# Nanobody mutations against a halobacterial output domain

The target is a halobacterial output domain-containing protein from Natronoarchaeum.

Target sequence: MDIPPDAETVEIDLDTAVDVQILELVARVADRPVLELPALFDVVDSEALDVIVRDGIGITAMFEYADCMVHIDGTQIAVELLPG

Starting nanobody, numbered sequentially along the chain: EVKLVESGGGLVQPGGSLRLSCAASGSIHSIIAMGWYRQTPGKQRDLVADIFLGGGTYYGDSVKGRFTISRDNTKNTVYLQMNSLKPEDTAVYYCYGVGHNYRGYWGQGTQVTVSS

All structures and binding outcomes here are computed predictions, not measurements.

## D50N

Q: What does D50N, in the nanobody's CDR2 loop, do to the starting design?

A: It is predicted to be harmful. The mutation removes a negative charge, but neither version docks convincingly, so contacts cannot explain the result. The starting design remains the parent, the best design so far.

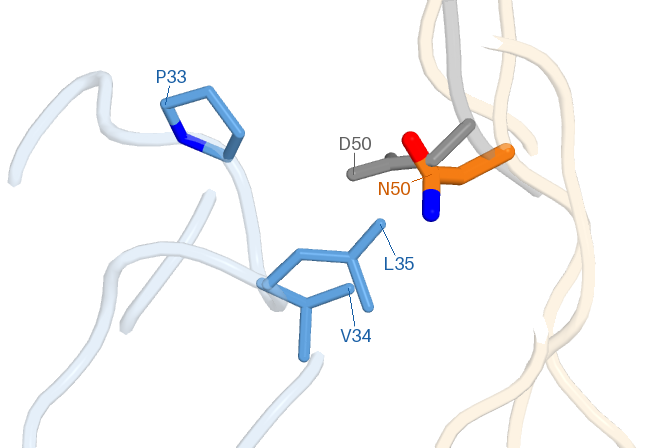
D50N near target P33, V34 and L35, with the old side chain gray, the new one orange and target residues blue. Here and below, any dashes link polar atoms that lie close in one sampled model; the text follows the consensus of the predictions, so the two can differ.

## G56T and N101R

Q: How does a mutant with G56T in CDR2 and N101R in CDR3 fare?

A: Predicted affinity rises sharply, and a credible pose appears. T56 lies against target helix residues E24 and R28, hydrogen-bonding to both, with a backbone hydrogen bond to E24 as well. R101 rests on target F41. Threonine supplies a hydroxyl that glycine lacks, and arginine can lie along an aromatic ring, but their contributions cannot be separated. This mutant becomes the parent.

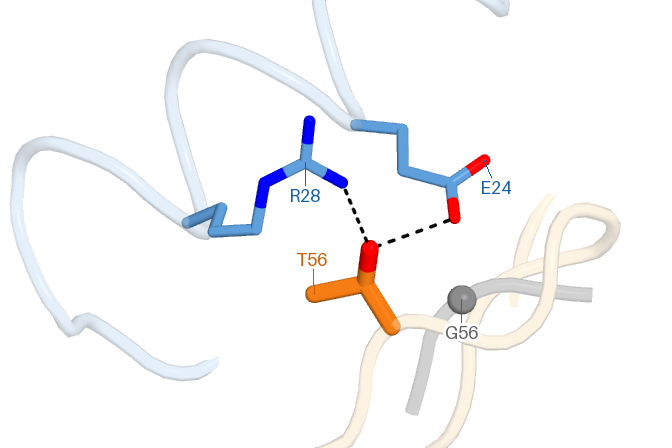
G56T with target E24 and R28.

## T56E

Q: What happens when binder position 56 changes again, through T56E?

A: The mutation is predicted to be strongly deleterious. T56 bonded to target E24 and R28, whereas the mutant has no reliable pose. Glutamate could pair with R28, but it is longer, cannot donate a side-chain hydrogen bond and may repel E24. T56 stays.

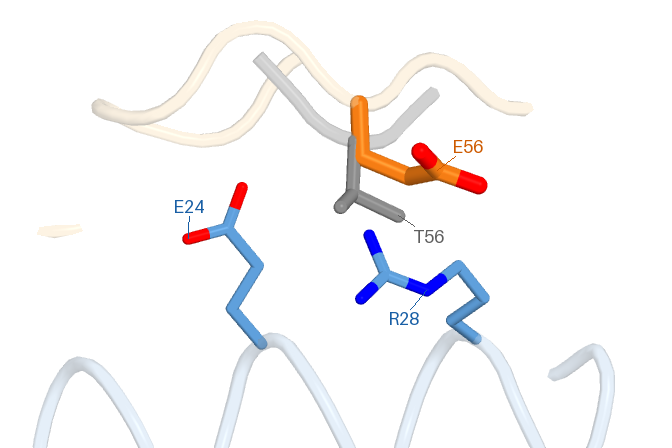
T56E with target E24 and R28.

## Y102M

Q: What is the effect of Y102M in CDR3?

A: Predicted affinity rises. Y102 lay against target L37, P38 and A39, while M102 keeps A39 and reaches V34. A flexible, nonpolar chain may fit this hydrophobic surface better than a rigid ring. M102 is carried forward.

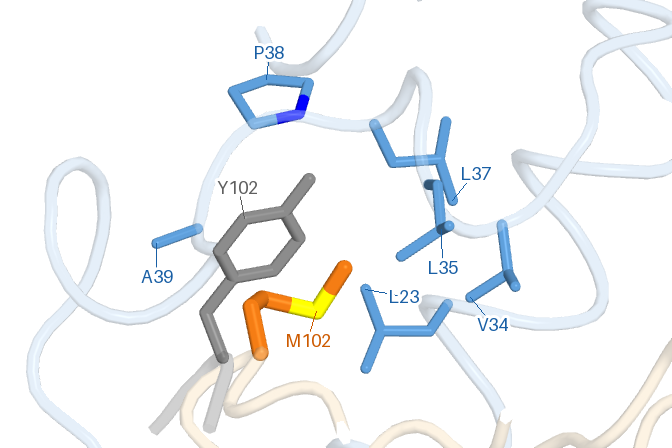
Y102M with target L23, V34, L35, L37, P38 and A39.

## Y58D

Q: How does Y58D in CDR2 compare with the parent?

A: It is predicted to be very harmful. Y58 covered the target loop of D31, R32 and P33, and the mutant no longer docks convincingly. Aspartate probably offers too little surface and brings a negative charge toward D31. The parent keeps Y58.

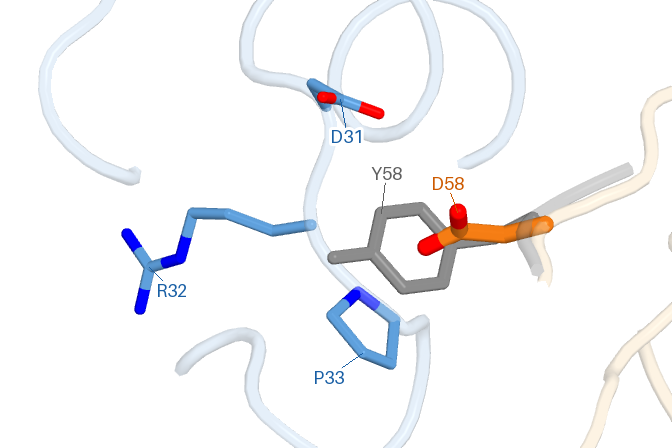
Y58D with target D31, R32 and P33.

## I32N and D50N

Q: What comes of combining I32N in CDR1 with D50N?

A: Predicted affinity falls steeply. In the parent, I32 touches target V20, while D50 sits against target P33 and V34 and hydrogen-bonds to the V34 backbone. The mutant has no dependable pose. Losing a hydrophobic side chain, losing the carboxylate, or both could be responsible. Neither mutation is kept.

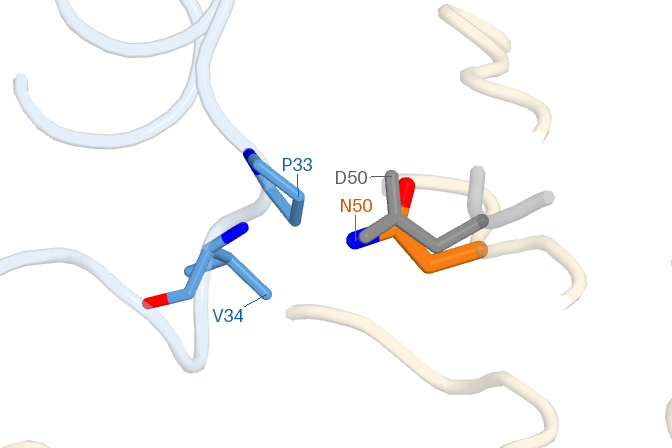
D50N with target P33 and V34.

## G104E

Q: What does G104E in CDR3 do?

A: It is predicted to be beneficial. G104 made no lasting contact, whereas E104 leans on target L35. No salt bridge appears, so the gain may come from glutamate's nonpolar stem meeting the leucine. E104 joins the parent.

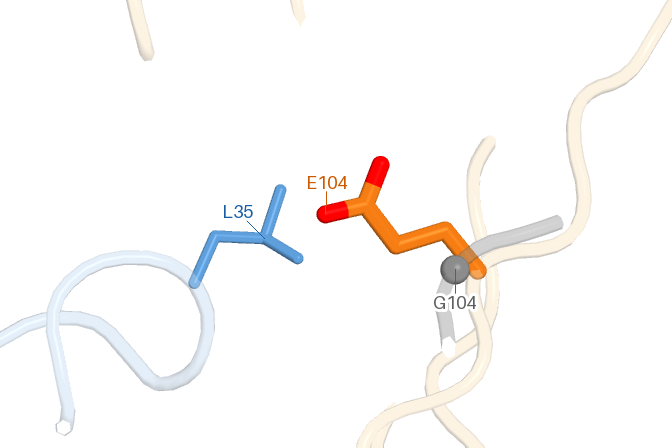
G104E with target L35.

## D50V

Q: How does the binder respond to D50V?

A: The effect is predicted to be severely deleterious. D50's contacts with target P33 and V34 give way to an uncertain pose. Although those neighbors are nonpolar, valine's side chain cannot hydrogen-bond to the V34 backbone, which may explain the loss. D50 is retained.

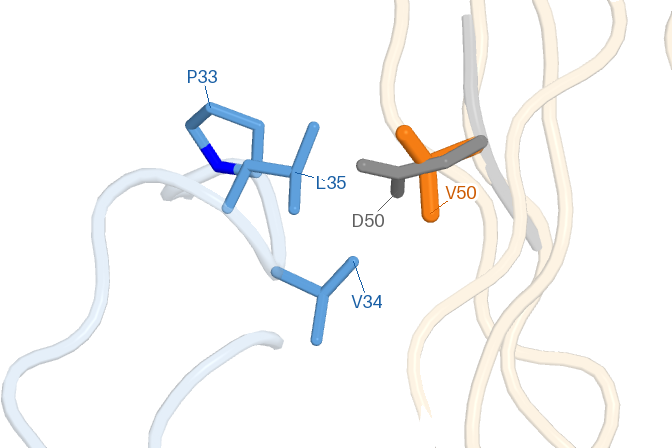
D50V laid onto the parent's pose, with target P33, V34 and L35.

## I32P and G55R

Q: What follows from I32P together with G55R in CDR2?

A: Predicted affinity drops a long way. P32 still touches target V20. R55 trades glycine's backbone hydrogen bond to target E24 for a salt bridge, but comes close to the like-charged target R28.

The neighbors shift too. Binder T56 loses its backbone bond to E24, binder F52 leaves target A27 and gains V20, and binder L53 meets V20 and E24. Repulsion or altered loop shapes may outweigh the salt bridge, though neither mutation can be singled out. The parent stands.

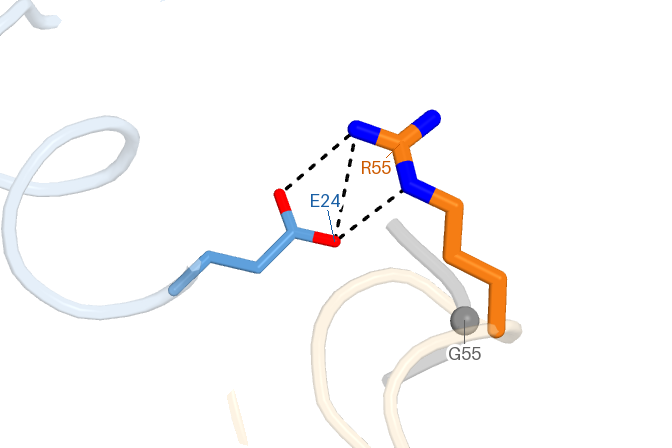
G55R with target E24.

## H29S

Q: What is the outcome of H29S in CDR1?

A: It is predicted to be neutral. Neither histidine nor serine makes steady contact with the target, which probably explains why the choice matters little. H29 stays.

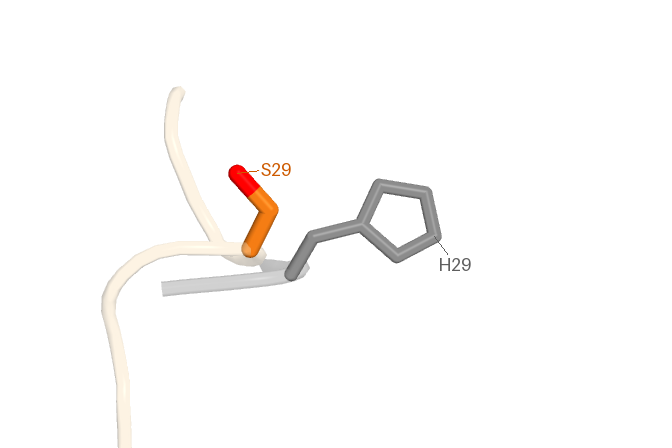
H29S, with no target residue near enough to draw.

## D50G

Q: What happens with D50G, which removes the side chain?

A: A large fall in affinity is predicted. G50 loses aspartate's contacts with target P33 and V34, including the hydrogen bond. Binder Y58 now bonds to the V34 backbone but gives up target D31 and R32, apparently a poor exchange. The mutant is discarded.

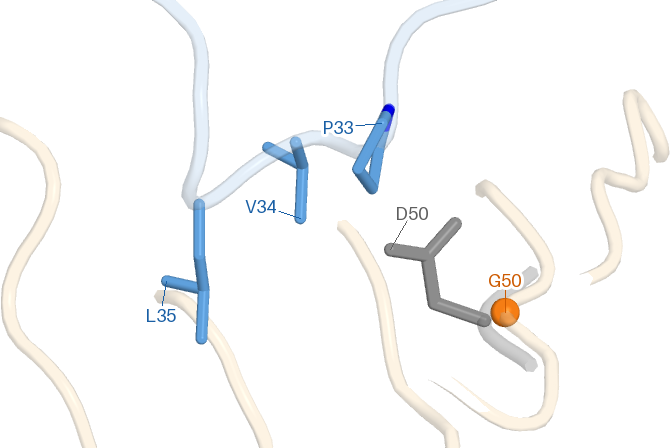
D50G with target P33, V34 and L35.

## F52L

Q: How does F52L in CDR2 fare?

A: It is predicted to be highly harmful. F52 spans target L23, E24, A27 and V34, while leucine reaches only E24 and V34. Binder T56 also loses its hydrogen bond to target R28. The broad ring seems to fill this patch and help position its own loop. F52 remains.

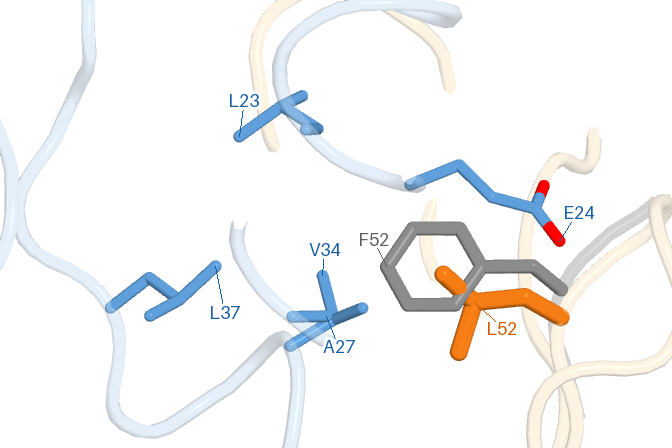
F52L with target L23, E24, A27, V34 and L37.

## I32W and Y58E

Q: What is the combined effect of I32W and Y58E?

A: Predicted affinity falls sharply. W32 adds target L23 and V34 to the existing V20 contact. E58 keeps target P33 and bonds to the V34 backbone, but loses D31 and R32.

Meanwhile, binder D50 loses its P33 contact and its bond to V34, and binder A33 leaves V34. E58 may displace D50, and the result echoes Y58D, but W32 could also contribute. Both mutations are dropped.

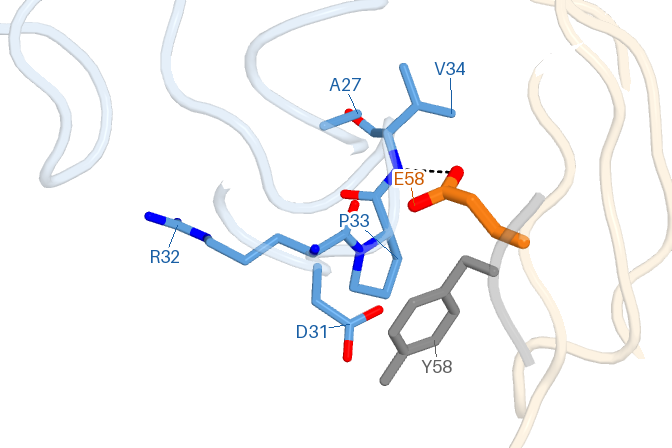
Y58E with target A27, D31, R32, P33 and V34.

## I32F

Q: What does I32F do on its own?

A: This mutation is predicted to be helpful. Isoleucine touched only target V20, while phenylalanine also reaches L23 and V34, plausibly burying more hydrophobic surface. W32 reached the same residues, which suggests that those contacts were not the problem in that double mutant. F32 is carried forward.

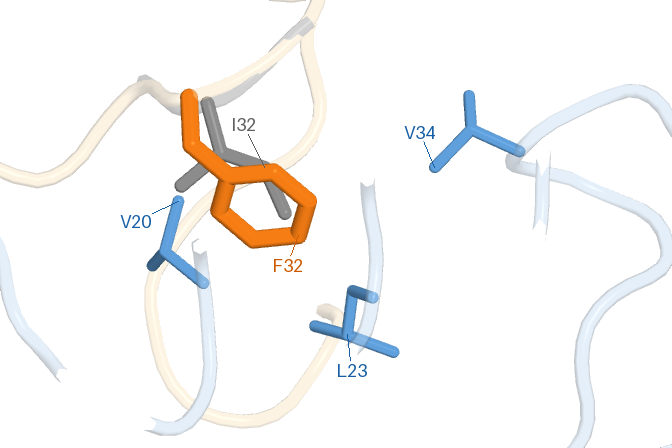
I32F with target V20, L23 and V34.

## D50W

Q: How does D50W compare with the current parent?

A: It is predicted to be strongly deleterious. The parent's D50 fits against target P33 and V34, but the mutant has no convincing pose. Tryptophan may crowd the site. Since asparagine, valine and glycine also fared poorly, the shared problem is probably loss of a compact carboxylate that bonds to the V34 backbone. D50 stays.

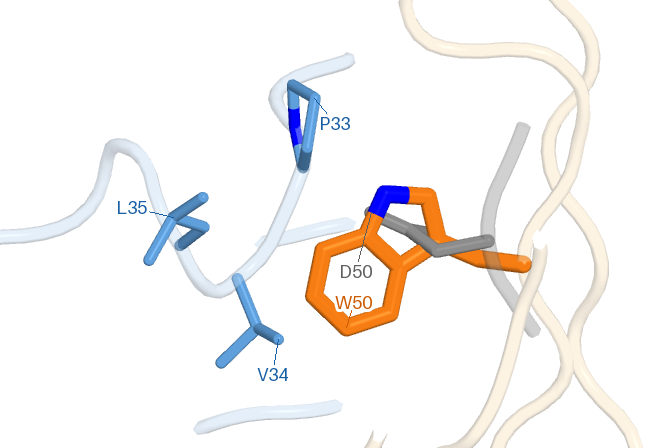
D50W with target P33, V34 and L35.

## I28T

Q: What results from I28T in CDR1?

A: Predicted affinity is about the same. Neither side chain engages the target consistently, so added polarity here seems to have little bearing on the interface. The parent keeps I28.

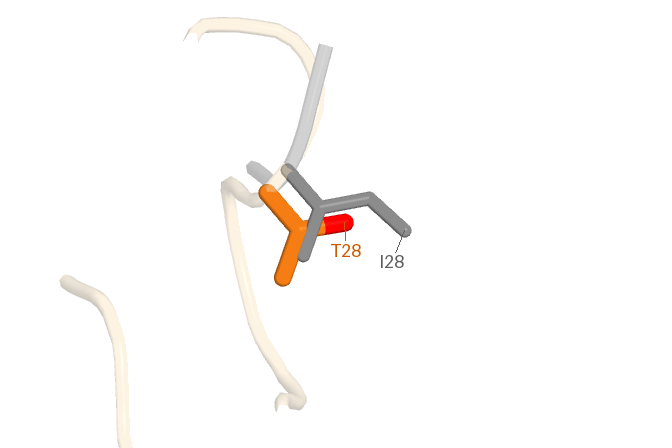
I28T, with no target residue within drawing range.

## T56N and M102T

Q: How does a mutant carrying T56N and M102T fare?

A: The pair is predicted to be harmful. N56 keeps the backbone bond to target E24 and still touches E24 and R28, but lacks threonine's side-chain hydrogen bonds. M102, which in this parent touches target L23 and A39, becomes a shorter residue with no steady contact.

Binder F32 also loses target V34, and binder R101 loses target F41. Either mutation could account for the decline, and neither is adopted.

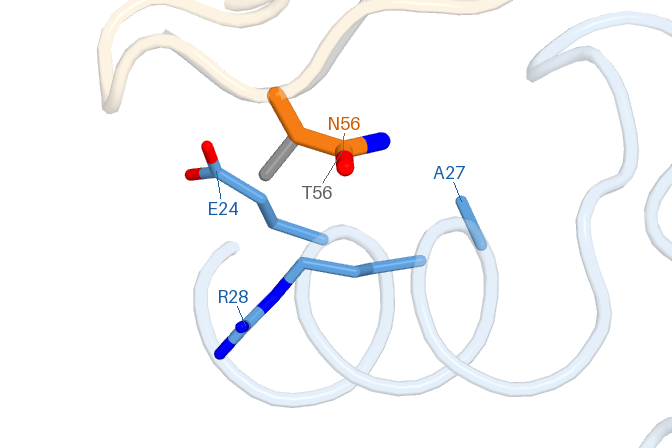
T56N with target E24, A27 and R28.

## H29S with F32 present

Q: What does H29S do now that the parent carries F32?

A: Again it is predicted to be harmless, with no clear gain. Position 29 makes no lasting target contact as either histidine or serine, and the parent is unchanged.

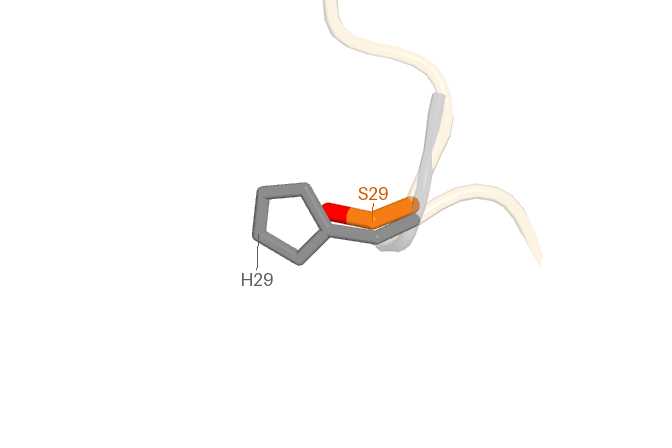
H29S, with no target residue close enough to show.

## V98F

Q: What is the effect of V98F in CDR3?

A: Predicted affinity falls. F98 keeps valine's contact with target V34 and adds L35, but binder F32 loses V34 and binder E104 loses L35. The larger ring seems to displace neighbors from surface they already covered. V98 is retained.

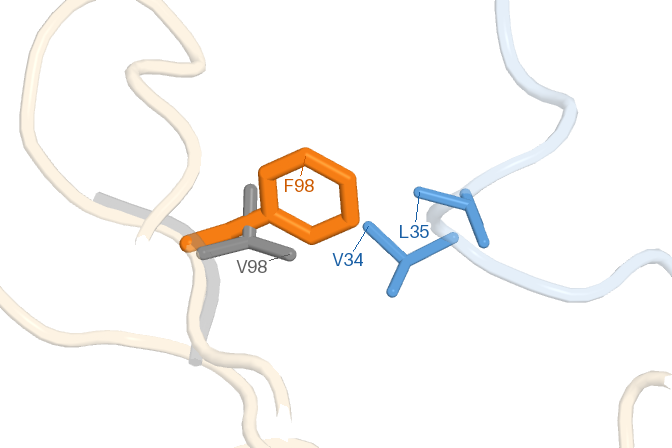
V98F with target V34 and L35.

## The resulting design

The best design overall carries I32F, G56T, N101R, Y102M and G104E. It is predicted to bind far better than the starting nanobody, although its modelled interface is only moderately certain.

Final sequence: EVKLVESGGGLVQPGGSLRLSCAASGSIHSIFAMGWYRQTPGKQRDLVADIFLGGTTYYGDSVKGRFTISRDNTKNTVYLQMNSLKPEDTAVYYCYGVGHRMREYWGQGTQVTVSS

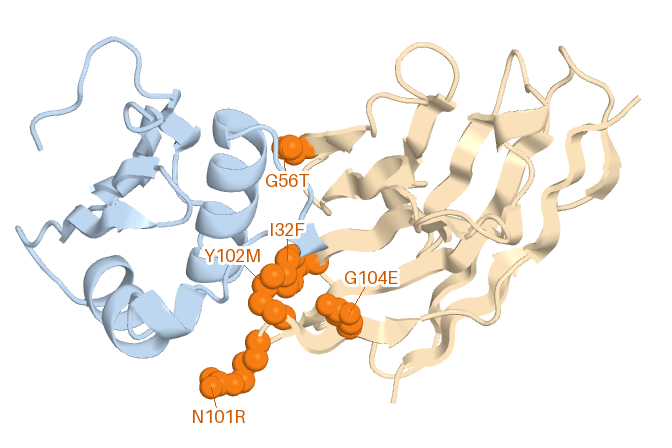
The final complex, with the target pale blue, the binder pale orange and side chains that differ from the start as orange spheres.

## What this target wants from a binder

The predictions favor close-fitting nonpolar cover over target V20, L23, A27 and V34. Aromatic rings suit binder positions 32 and 52, with flexible methionine at 102 and compact valine at 98. Binder A33 also touches V34, while Y96, E104 and framework W106 gather around target L35. R101 reaches target F41, though its individual value is untested.

They also favor specific polar partners. Aspartate at binder position 50 bonds to the target V34 backbone and is preferred to every replacement tried. Binder G55 and T56 meet target E24 through their backbones, and the threonine hydroxyl suits the E24 and R28 pair. Tyrosine at 58 covers the target's D31 to P33 loop, with framework L47 also touching P33.

The predictions argue against acidic residues at binder positions 56 and 58, replacing D50, shrinking F52 to leucine and enlarging V98 to phenylalanine. The mutations tried at 28 and 29 matter little. A new contact, even a salt bridge, is no assurance of a predicted gain when neighboring residues lose theirs.